Side-chain changes in a nanobody designed against Pseudomonas immunity protein 50

The target was immunity protein 50 of a Pseudomonas polymorphic toxin system. Its site combined acidic side chains on strands with loops offering hydrophobic patches and exposed backbone. All structures and outcomes here were computed, and none was tested experimentally.

Target sequence: MMFYYVEPEVAGGLGDGAVMDTAVNPPLVSELEYEFSGWLGDELLESFPCFVVTKNLAAALMRYQFTGFVLDAVVVTKTEEFNIIHPSTILPGFHWLKVHGVAGVSDFGIAQDCRLVVSEVALGVIRGCRFDHADVEVYSKA

Starting nanobody: QVQLVESGGGLVQVGGSLRLSCVVSGSDLSYGRIGWYRQAPGKRREMVADIKRNHRENYAGSVKGRFTISRDNAKKTSYLQMNNVKPEDTGVYYCRLQYFRMYWGQGTQVTVSS

Predicted structure:
Amino acid sequence: MMFYYVEPEVAGGLGDGAVMDTAVNPPLVSELEYEFSGWLGDELLESFPCFVVTKNLAAALMRYQFTGFVLDAVVVTKTEEFNIIHPSTILPGFHWLKVHGVAGVSDFGIAQDCRLVVSEVALGVIRGCRFDHADVEVYSKA
Amino acid sequence: QVQLVESGGGLVQVGGSLRLSCVVSGSDLSYGRIGWYRQAPGKRREMVADIKRNHRENYAGSVKGRFTISRDNAKKTSYLQMNNVKPEDTGVYYCRLQYFRMYWGQGTQVTVSS
Repeated sequence: MMFYYVEPEVAGGLGDGAVMDTAVNPPLVSELEYEFSGWLGDELLESFPCFVVTKNLAAALMRYQFTGFVLDAVVVTKTEEFNIIHPSTILPGFHWLKVHGVAGVSDFGIAQDCRLVVSEVALGVIRGCRFDHADVEVYSKA
Repeated sequence: QVQLVESGGGLVQVGGSLRLSCVVSGSDLSYGRIGWYRQAPGKRREMVADIKRNHRENYAGSVKGRFTISRDNAKKTSYLQMNNVKPEDTGVYYCRLQYFRMYWGQGTQVTVSS
């Protein structure tokens, strides 16, 4: 089975309502706020160390028995710059994609350099949704 | 606290070169994305270049082939090498770190003269 590094669109950062322990690296996040500063329309997004998916993509993923993630709630907010630049953009609902799997083993995993790694089948489901601004490379186990 | 300090701006003649630096403090740069943005008077801030954790580079079409972004994670520094500069490159250049939040520097002025 082939696996792929995925570096998703970054549409924002963690907002002030996020709860995290920054004494460790990467930070341990226990409550997520994703603060949008821009959005090019991809349904899988990153804000290091976290990922979010639209409710549409979450539903597509849940139709499979993919390993290596759970879904959780996310608070979505917008910067003032987002409102100025994208005044007519309506954001869909999002879920926090919490990835806990092993890269190259689980369908969703985290590599040693903290990049997301997904199975070929999981990538196929992601590509069935809007996914035009991510960086995708073949994953090779060392 | 995360802080970004740009330097290296100034006056440069058309066709010349200039190197901008952005020093990051208060964060482990290895996990962040670094970008350079610019703002000309009366214009919106626009992306110039960014560099990902895997060192992949992305450029605005207007600067591709003339500018080079780089990062030195050990020195916590990003560089923007500006070659063959044009009058439209004039503006304030900002460094941005995307980590768990978006962080901006104060900017450095670049002025291209004929």

Numbering ran sequentially along each chain, rather than by an antibody scheme. Each round changed the template, the best nanobody so far; target residues are marked as such.

Round 1. Changing K to H at position 52, N to K at position 54 and Y to L at position 99 lowered computed binding. Y99 had hydrogen-bonded to target N25 and packed against target F48. Leucine lacks that hydroxyl, but no reliable complex emerged to identify the cause.

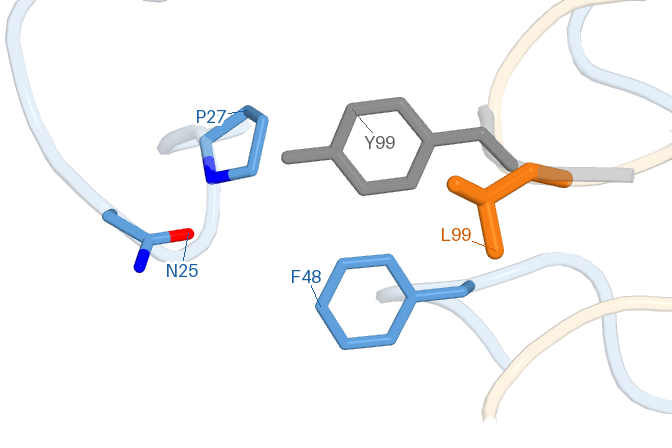
Y to L at position 99 (old gray, new orange), with target N25, P27 and F48 in blue. The close-ups each come from a single predicted structure, whose polar contacts are dashed; the description keeps to bonds found in a majority of the models.

Round 2. With Y to F at position 31, F to L at position 100 and M to D at position 102, the design ranked better and became the template. L100 kept the backbone pairing with target L14 and added backbone bonds to target S47 and F48, perhaps because leucine fitted more closely. D102 and the unchanged R96 gained hydrogen bonds to target S37, while F31 still touched target F48 and C114.

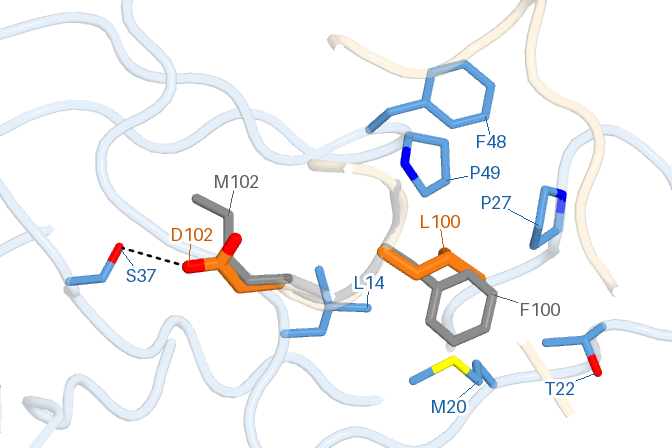
F to L at position 100 and M to D at position 102, with target L14, S37 and F48.

Round 3. Reverting L to F at position 100 scored far below the template. Leucine had nestled against target M20 and P27, whereas the variant could not be placed reliably. Phenylalanine had fitted the starting design, so its cost apparently depended on the accompanying residues.

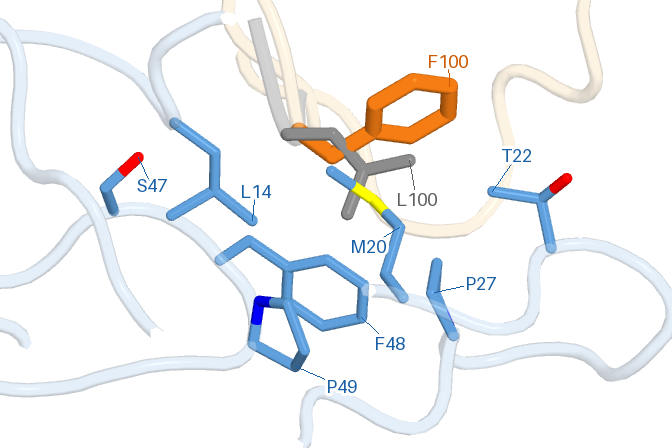
L to F at position 100, with target M20 and P27.

Round 4. D to E at position 28, F to Y at position 31, R to L at position 56 and Y to F at position 99 together ranked far worse. Leucine could not preserve R56's salt bridge to target D135, but an uncertain structure left the cause unresolved.

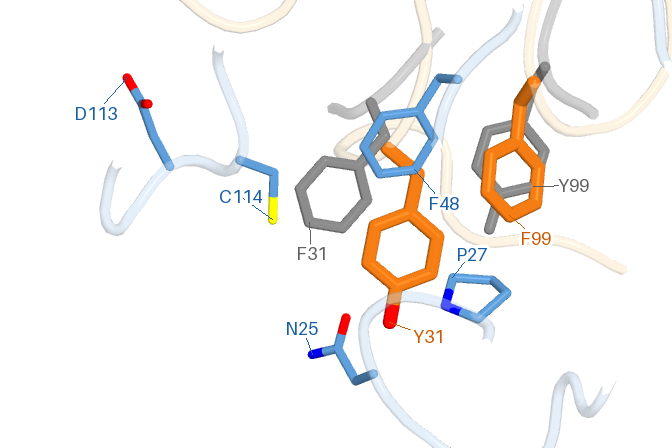
F to Y at position 31 and Y to F at position 99, with target P27, F48 and C114.

Round 5. After K to R at position 52, R to K at position 53, N to S at position 54 and N to K at position 58, computed binding went up, and all were kept. R52 and K53 preserved salt bridges to target D135 and E46, respectively. S54 added a hydrogen bond to target E7 and K58 a bridge to target D135, plausibly complementing this acidic patch more fully.

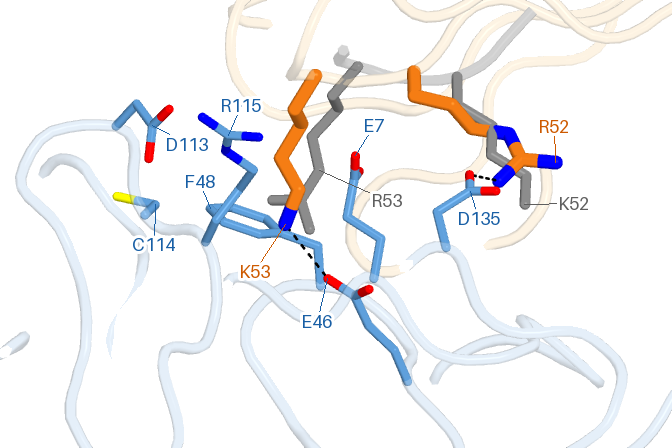
K to R at position 52 and R to K at position 53, with target E46 and D135.

Round 6. Q to N at position 98 scored above the template and was carried forward. The shorter amide retained contact with target V10 and added hydrogen bonds to target S47 and the target G12 backbone, suggesting a better-matched reach.

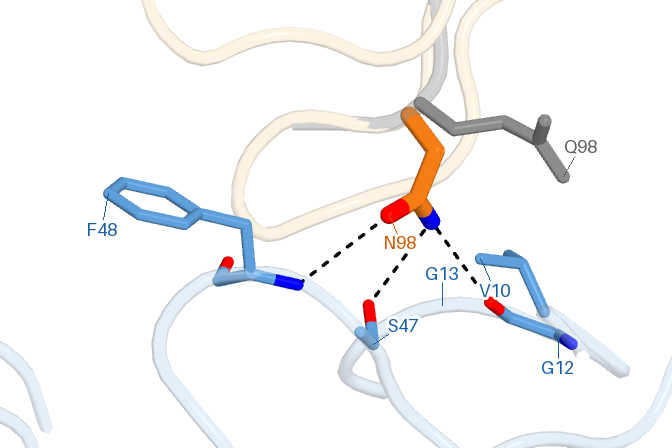
Q to N at position 98, with target V10, G12 and S47.

Round 7. Changing F to G at position 31, R to H at position 33, N to K at position 98 and Y to I at position 99 sent computed binding sharply down. Glycine gave up most packing against target F48 and C114, H33 lacked the bridge to target E46, and K98 lost asparagine's hydrogen bonds. Any of these could have contributed.

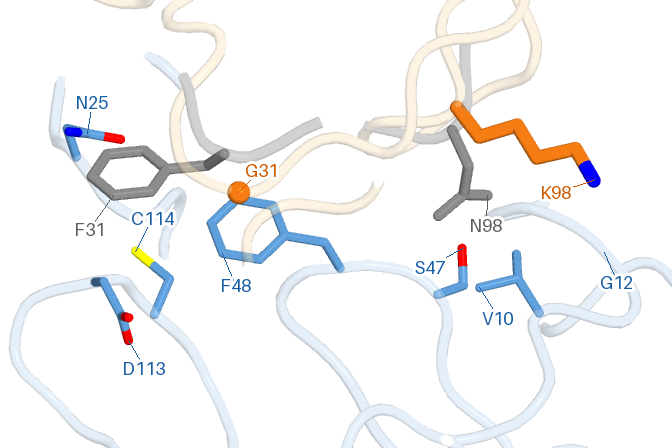
N to K at position 98 and F to G at position 31, with target S47 and F48.

Round 8. K to F at position 53 ranked worse. The ring lay against target F48, C114 and R115, but this apparently did not repay the lost salt bridge to target E46.

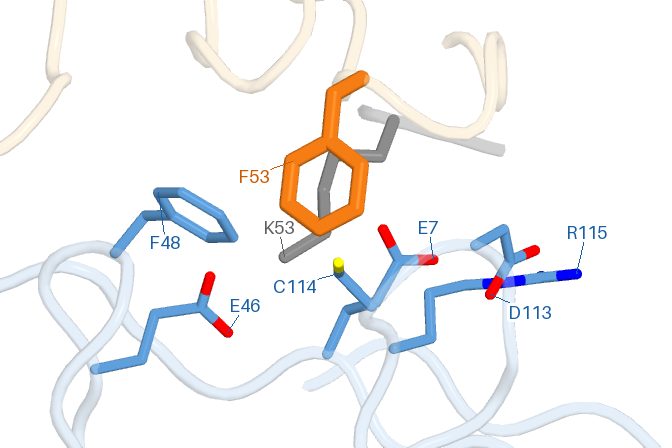
K to F at position 53, with target E46 and F48.

Round 9. R to G at position 52 left computed binding about level, and the template stayed. Packing against target E7 faded, but binder R33 formed bridges to target E7 and D135, possibly compensating.

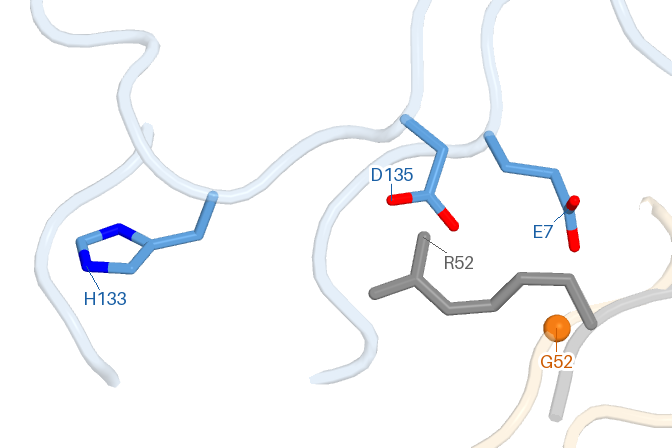
R to G at position 52, with target E7 and D135.

Round 10. With F to Y at position 31 and S to D at position 54, the design scored far below the template. Y31 lost the packing against target F48 and C114. D54 lost serine's hydrogen bond to target E7, perhaps through repulsion between the acids.

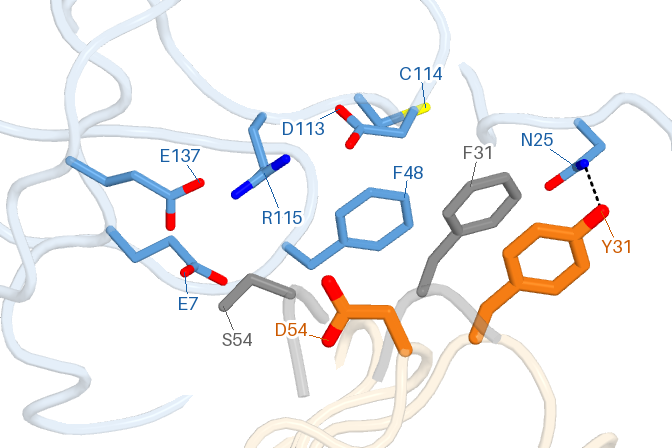
F to Y at position 31 and S to D at position 54, with target E7 and F48.

Round 11. F to M at position 31 with D to T at position 102 ranked about the same and was not adopted. Methionine still covered target F48 and C114, suggesting that a ring was dispensable. T102 lost the hydrogen bond to target S37.

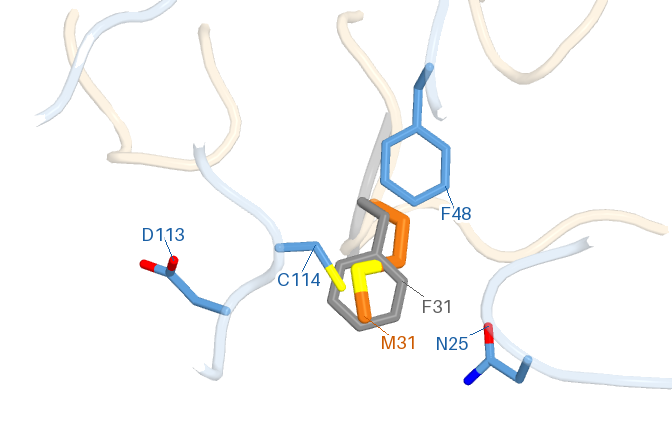
F to M at position 31, with target F48 and C114.

Round 12. Following R to D at position 52 and R to M at position 56, computed binding went down. D52 put negative charge beside target E7 and D135, and M56 lost the bridge to the latter, both probably poor matches for this patch.

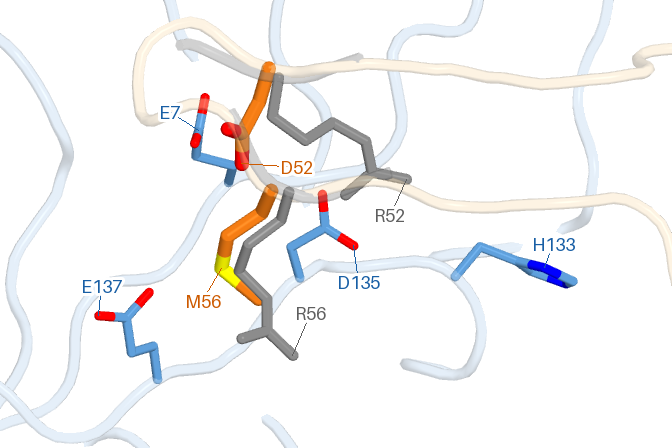
R to D at position 52 and R to M at position 56, with target E7 and D135.

Round 13. F to Y at position 31 with R to G at position 33 scored below the template. Y31 stayed against target F48 and C114, while glycine gave up contacts with target P8, V10 and E46. Neither change was tested alone.

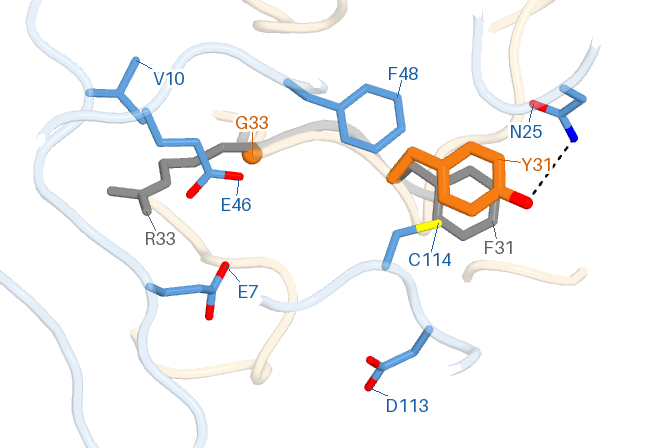
F to Y at position 31 and R to G at position 33, with target V10, E46 and F48.

Round 14. R to Y at position 33 ranked better, giving a new template. Tyrosine kept the packing against target V10 without arginine's polar contacts, and binder R52 bonded to the backbone of target E7 and P8. Those bonds had also appeared with G33, so retaining bulk against the valine probably mattered too.

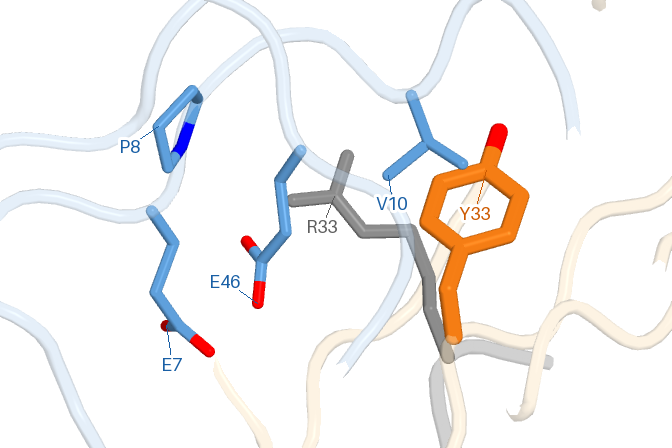
R to Y at position 33, with target P8 and V10.

Round 15. S to L at position 54 brought computed binding down. Leucine lost the hydrogen bond to target E7 and only grazed target R115, suggesting that a small hydroxyl suited this spot.

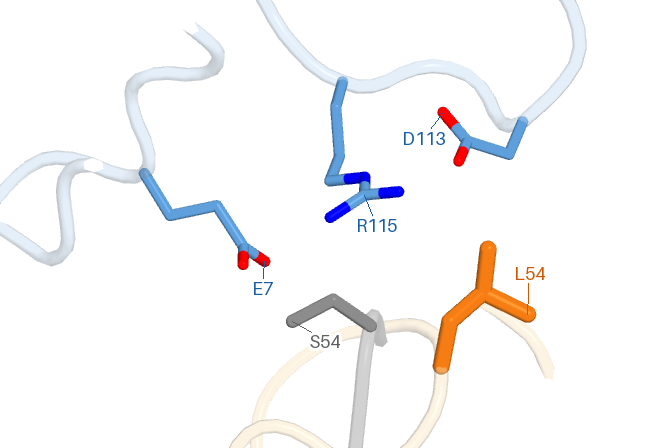
S to L at position 54, with target E7 and R115.

Round 16. The combination of R to L at position 52, K to Q at position 58, R to F at position 96 and N to I at position 98 ranked far worse. These positions lost salt bridges to target D135 and hydrogen bonds to the target backbone at E7, P8, V10, G12 and F48. The mostly nonpolar replacements could not supply them.

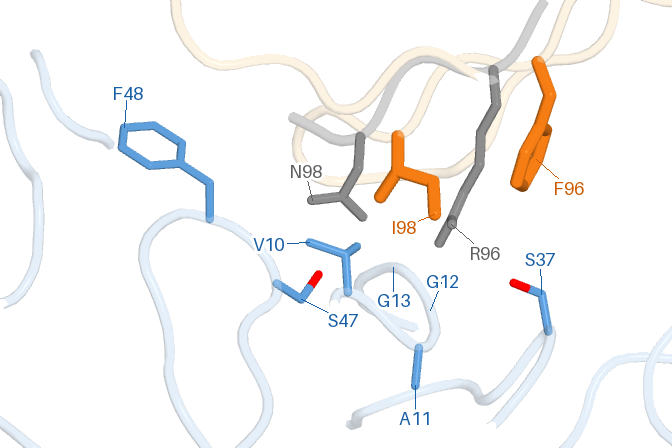
N to I at position 98 and R to F at position 96, with target V10, G12 and S37.

Round 17. H to F at position 55 with R to K at position 56 scored above the template and replaced it. K56 kept the bridge to target E137 and added packing against it. Neither residue at position 55 touched the target consistently, so the contacts explained little of the gain.

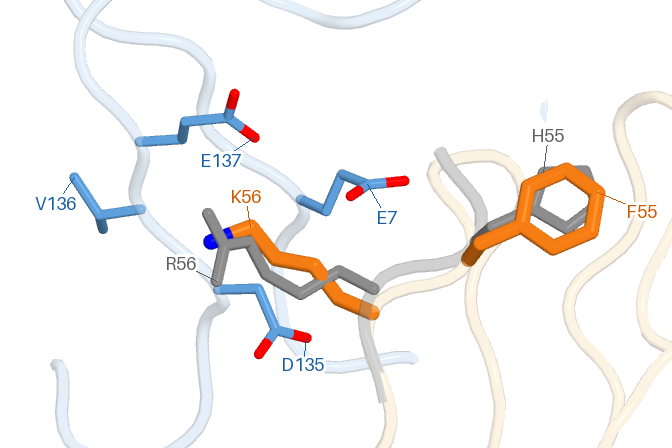
R to K at position 56 and H to F at position 55, with target D135 and E137.

Round 18. With K to R at position 53, S to D at position 54 and D to Y at position 102, computed binding dropped steeply. R53 still bridged to target E46, but D54 sat among target E7, D135 and E137, where repulsion was likely. Y102 lost the hydrogen bond to target S37, and framework contacts with target E81 and I85 disappeared.

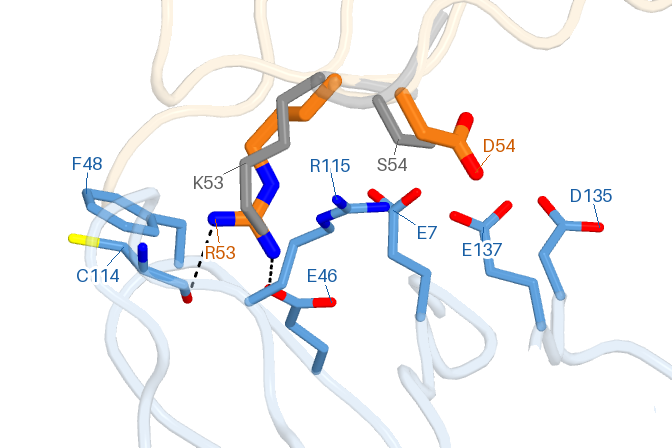
K to R at position 53 and S to D at position 54, with target E7, E46 and D135.

The round 17 design was the best overall and ranked far better than the start.

Final nanobody: QVQLVESGGGLVQVGGSLRLSCVVSGSDLSFGYIGWYRQAPGKRREMVADIRKSFKEKYAGSVKGRFTISRDNAKKTSYLQMNNVKPEDTGVYYCRLNYLRDYWGQGTQVTVSS

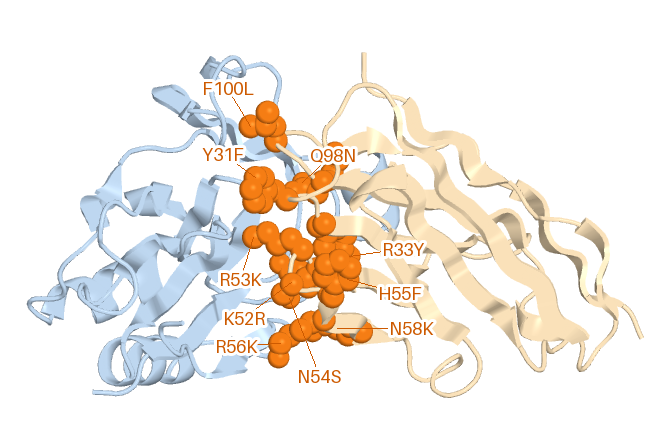
The final complex, with the target pale blue, the binder pale orange and changed side chains as orange spheres.

The predictions favored a positively charged CDR2 facing target E7, E46, D135 and E137, with K53 and K56 forming salt bridges and a small hydrogen-bonding serine at position 54. R52 added polar contacts, although glycine was tolerated there while R33 was present. In CDR1, they favored hydrophobic bulk at position 31 against target F48 and C114, and tyrosine at position 33 against target V10.

In CDR3, the preferred residues were a short amide at position 98, bonding to target G12 and S47, and leucine at position 100, pairing with the target backbone beside target M20 and P27. Y99 packed nearby, while R101 and D102 engaged target D16 and S37. The predictions disfavored phenylalanine at positions 53 and 100 and leucine at position 54. On evidence from combined changes, they also disfavored acids at positions 52 and 54 and glycine at positions 31 and 33.